A helical minibinder against 2'-deoxynucleoside 5'-phosphate N-hydrolase 1

The starting design is a 68-residue minibinder that lays its first and third helices against 2'-deoxynucleoside 5'-phosphate N-hydrolase 1 from a Chloroflexota bacterium. All structures and binding outcomes described here come from computation, and none has been measured.

Target sequence: MKVYLGRAVSGEIGPRSLEAIQLAHRALKEYGAGILAERVADPDYRPGFDRPELIAEMMHRELLEADAGCMEMTGRSTGVGFEAGWLLGRGRPVLALYDADLPPASAVVRFPPFDHCVPFGYHDLMEVGGAVTDFCRTIAAHAAYRAEG

Starting binder sequence: NRERESRAFGIKFLFRLMKGDRPEVSEEKVREAEARLDAAIDEVLDNGSLTPDEKFQEAARRIAELLG

Backbone model:
Amino acid sequence: MKVYLGRAVSGEIGPRSLEAIQLAHRALKEYGAGILAERVADPDYRPGFDRPELIAEMMHRELLEADAGCMEMTGRSTGVGFEAGWLLGRGRPVLALYDADLPPASAVVRFPPFDHCVPFGYHDLMEVGGAVTDFCRTIAAHAAYRAEG
Amino acid sequence: NRERESRAFGIKFLFRLMKGDRPEVSEEKVREAEARLDAAIDEVLDNGSLTPDEKFQEAARRIAELLG
């Protein structure tokens, strides 16, 4: 199972978004999932302005390869919204993390029109790891059942 | 506790995925399955002989039975 990571890296970034994605990244590694777009967990990651077409090509390949998404969606980000929409439109399950201590995230994040999108509002960063691990367990159990039957 | 709540939430998500695989199942049958889901979740989570991964696998079997 390969999980695509996403968070806002520019523009409006939630104050705990990087920490949440770092906790998600750790949970995915501990579970033994393959991880795509790992660079978003690096606090020093900056997409290059002079080579945006190369970043877009890399993201596109990773989105095509992904079985699922784990997206931090607290801040308003066109890029994260596009990534989540791509995965959901291809029928890939998405865990949509958001900071529940801030003003409410957009309605489509909290009430997505997809059965395969799971909004998760965290109040304490300690909640993120368990949510990600159980998301992986859900996907693994669903895949195993489909393979058997 | 937080672990139980997280696992129950995950199993409810598993139900949504499996329901999505089964568009032929009537709305009435889905509502009947949903009405029994909380009890099925409790039975699975209370089974002390299962690891967390095994609980999710057992939950998939129970959900399949509920959906018919």

The site consists mainly of a target helix that runs through D134, R137, T138, H142 and Y145, together with a neighbouring loop and strand bearing D115, H116 and V118. The binder's first helix spans both parts, presenting F13, L14 and L17 between polar residues. Its third helix follows the target helix, with F56 against D134, R137 and T138, and D53 paired with R137. Each variant makes one swap in the running best, which at first is the starting design.

The swap S6D replaces a serine on the binder's first helix that hydrogen-bonds to target D134. When it is introduced, predicted binding holds about steady. The aspartate touches target G130 and brings its negative charge close to D134, while the backbone of binder R7 gains a hydrogen bond to D134. The new contacts may offset the repulsion. S6 stays.

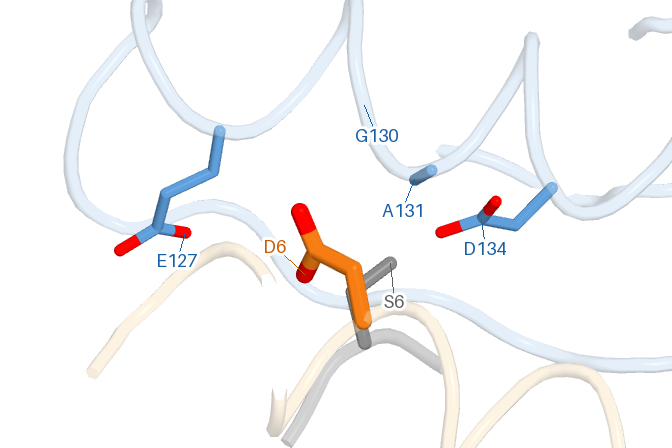
S6D beside target G130 and D134, with the old side chain in gray, the new one in orange and target residues in blue. In every panel, a dashed line is a polar contact in that particular model; the text goes by what most predictions agree on, which may be fewer bonds.

Further along that helix, M18Q changes a methionine that rests against target Y145. Versus the running best, this variant is predicted to bind far worse. Glutamine still reaches Y145, but the binder moves on the target and its F13 loses touch with target P93. A polar amide is probably a poor partner for the aromatic ring.

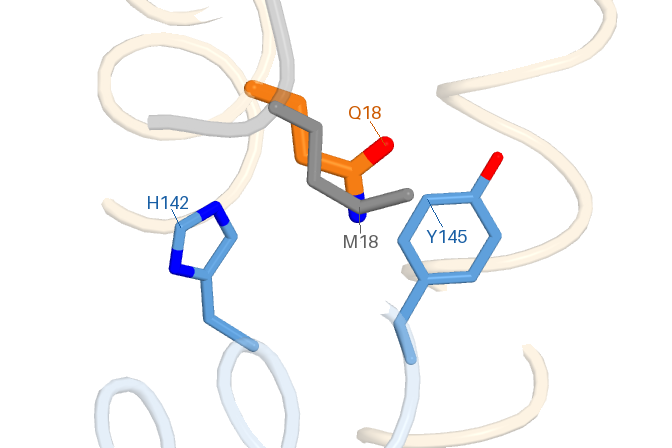
M18Q with target H142 and Y145.

F13L shrinks a binder side chain nestled among target P93, H116, V118, F135 and T138. Carrying it, the binder is improved in predicted binding. Leucine gives up P93 but keeps the other neighbours. Binder R7 gains a salt bridge to D134, and R2 reaches target F120 and the G121 backbone, while F9, R16 and L17 lose contacts around H116 to V118. The smaller hydrophobe may let the helix settle differently along the site. This variant becomes the running best.

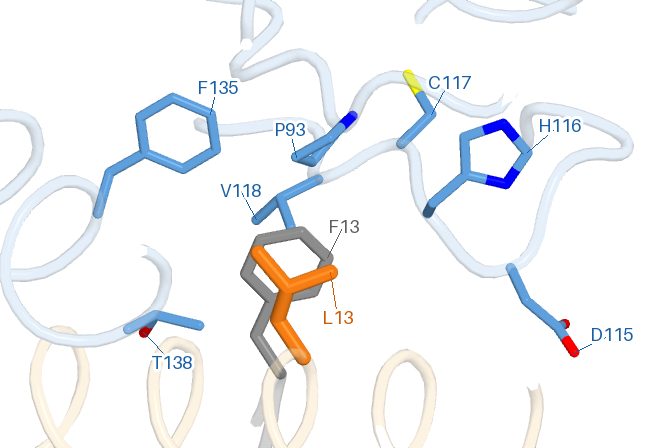
F13L among target P93, H116, V118, F135 and T138.

M18W puts a large aromatic in place of the binder methionine beside target Y145. If it is introduced, binding is expected to weaken sharply. Tryptophan touches both Y145 and H142, so lack of contact does not explain the loss. Its rigid bulk may be hard to accommodate.

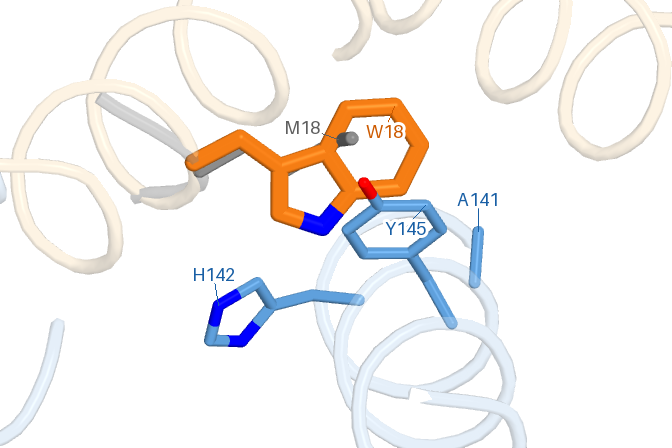
M18W with target A141, H142 and Y145.

On the binder's third helix, Q57F replaces a glutamine that only grazes target A141. With this swap in the running best, modelled binding stays about level. The ring lies against A141 and A144, but covering these small side chains apparently adds little. Q57 is kept.

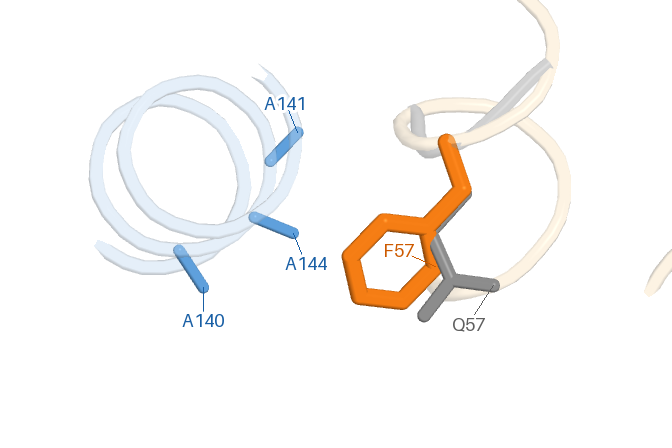
Q57F next to target A140, A141 and A144.

R2S removes an arginine near the binder's amino terminus that leans on target F120, hydrogen-bonds to the G121 backbone and forms a salt bridge with E127. The variant is predicted to bind about as well as the running best. Serine merely brushes E127, which suggests that the arginine's contacts at this edge contribute little. R2 remains.

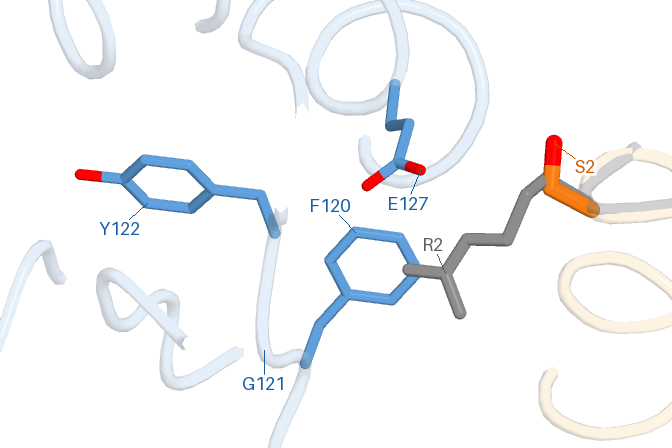
R2S near target F120, G121 and E127.

R16K exchanges a binder arginine that lies against target D115 and hydrogen-bonds to its backbone. Carrying lysine, the binder is essentially unchanged in predicted binding. The hydrogen bond disappears but the contact with D115 persists, so a long, positive side chain may be enough beside this acidic residue. The swap is not adopted.

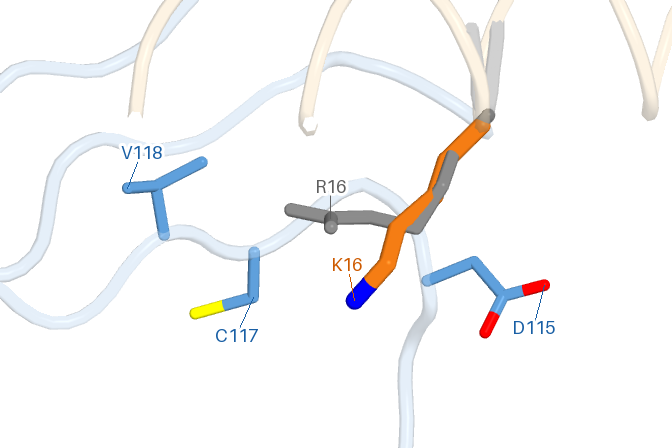
R16K with target D115, C117 and V118.

D21E lengthens a binder aspartate that hydrogen-bonds to target H142 and, in the running best, forms a salt bridge with R146. If it is introduced, binding is expected to stay about the same. Glutamate keeps these interactions and also touches Y145. The carboxylate seems to matter more than its reach, and D21 stays.

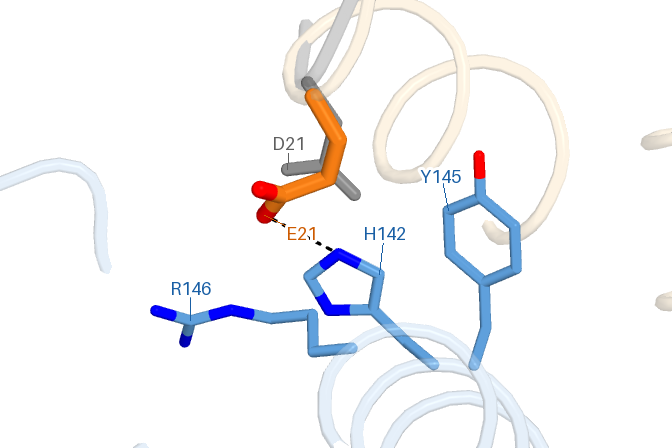
D21E with target H142, Y145 and R146.

F56H alters the third-helix ring that covers target D134, R137 and T138. When it enters the running best, predicted binding declines. Histidine still meets R137 and adds a hydrogen bond to T138, but loses D134. Elsewhere in the binder, R7 loses its salt bridge and F9 regains target V118. The new hydrogen bond probably cannot replace the larger nonpolar surface of phenylalanine.

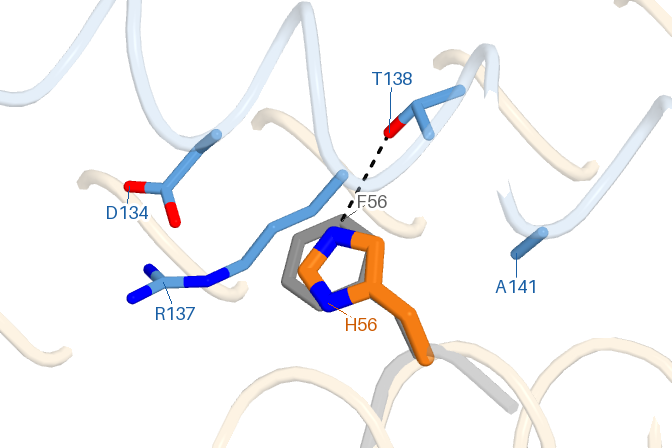
F56H against target D134, R137 and T138.

R2P returns to the binder arginine that reaches target F120, G121 and E127. Versus the running best, it binds about equally well in the prediction. Proline makes no lasting contact with the target, which supports the reading that this position is dispensable. The running best is unchanged.

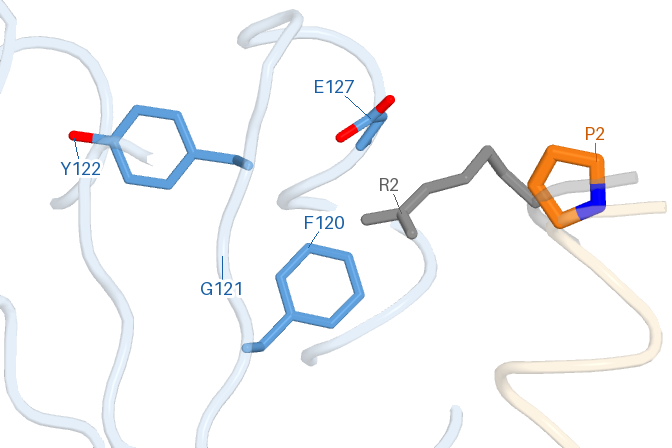
R2P near target F120, G121 and E127.

A60N enlarges a third-helix alanine that, in the running best, makes only slight contact with target A141. Carrying it, the binder is impaired in predicted binding. Asparagine hydrogen-bonds to the A141 backbone, and binder L17 and D21 gain contacts with H142 and Y145 respectively, but binder L14 comes away from T138. The larger, polar side chain may disturb the close fit between the helices.

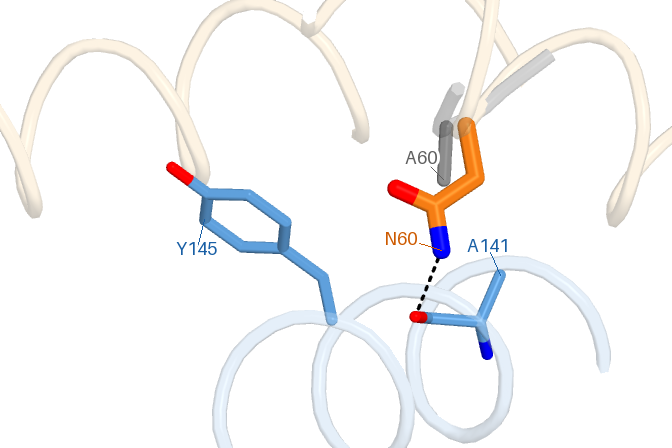
A60N with target A141 and Y145.

D21Y substitutes an aromatic ring for the binder carboxylate that engages target H142 and R146. If it is introduced, binding is expected to weaken. Tyrosine lies against Y145 and R146 but forms neither the salt bridge nor the hydrogen bond, although the backbone of binder L17 now bonds to H142. Since glutamate is tolerated, losing the acidic group is the likely cause.

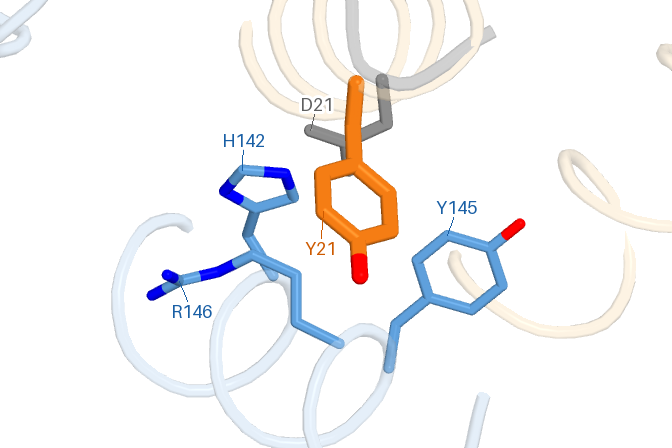
D21Y with target H142, Y145 and R146.

R7F replaces the binder arginine that pairs with target D134 while sitting near the like charge of R137. When it is introduced, predicted binding falls steeply. Phenylalanine hardly reaches D134, and binder R2 lets go of F120 and G121 as binder F9 meets F120. A nonpolar ring seems ill suited to this charged patch.

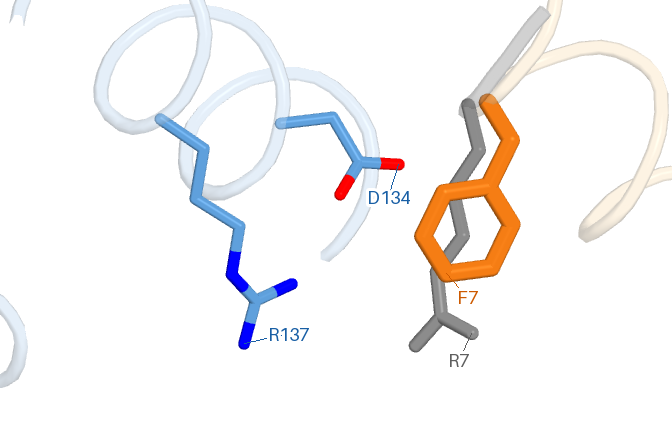
R7F beside target D134 and R137.

R7I puts a branched aliphatic residue in place of the same partner of target D134. Versus the running best, it is predicted to bind worse. Isoleucine also makes only glancing contact with D134, and binder R2 again leaves F120 and G121, while F9 touches V118. Both swaps suggest a preference for a long, charged side chain, though the contacts do not explain why phenylalanine costs more.

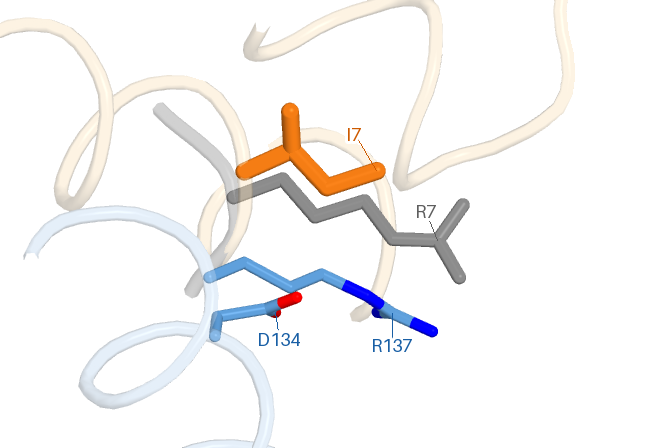
R7I beside target D134 and R137.

P52V changes a proline at the start of the binder's third helix that sits against target R137. Carrying valine, the binder is about unchanged in predicted binding. Valine keeps that contact, so either small nonpolar residue appears to serve. Binder R7 loses its salt bridge here without evident cost, a caution against attributing the arginine's value to that bond alone. P52 is retained.

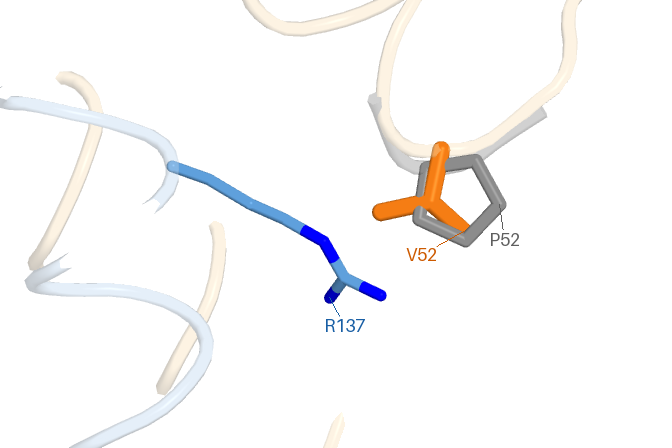
P52V against target R137.

M18I gives the binder a branched side chain where methionine meets target Y145. If it is introduced, binding is expected to improve. Isoleucine keeps the contact with Y145, and binder Q57 now settles against A141. Set beside glutamine and tryptophan, this suggests that the position needs a nonpolar residue of modest size, with isoleucine perhaps fitting more snugly than flexible methionine. The swap is carried forward.

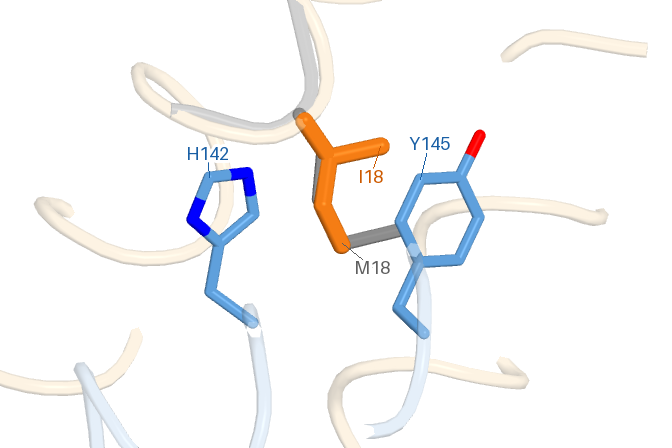
M18I with target H142 and Y145.

The best design overall thus combines F13L and M18I. It is predicted to bind better than the starting design, and its interface is modelled with confidence.

Final binder sequence: NRERESRAFGIKLLFRLIKGDRPEVSEEKVREAEARLDAAIDEVLDNGSLTPDEKFQEAARRIAELLG

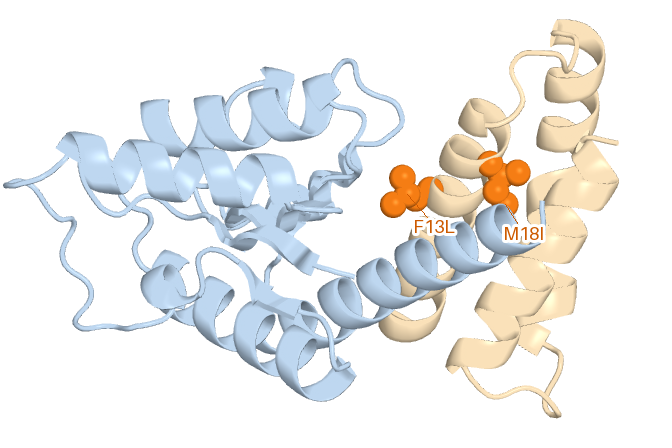
The whole final complex, with the target in pale blue, the binder in pale orange and the side chains changed by F13L and M18I as orange spheres.

Against this target, the predictions favor a closely fitted nonpolar centre flanked by complementary charges. The centre takes leucine at binder position 13 against target H116, V118, F135 and T138, isoleucine at 18 against Y145, phenylalanine at 56 over D134, R137 and T138, and a small residue at 60. Around it, the predictions favor arginine at 7 near target D134 and an acid at 21 for H142 and R146. Binder G10, L14 and L17 also line the target helix, and K19 and D53 pair with D115 and R137, but these positions are untested. Positions 2, 6, 16, 52 and 57 tolerate the swaps tried without clear gain. The changes to avoid are a polar or very bulky residue at 18, a polar replacement at 56 or 60, and an uncharged hydrophobe or aromatic at 7 or 21, even where the swap adds a contact or a hydrogen bond.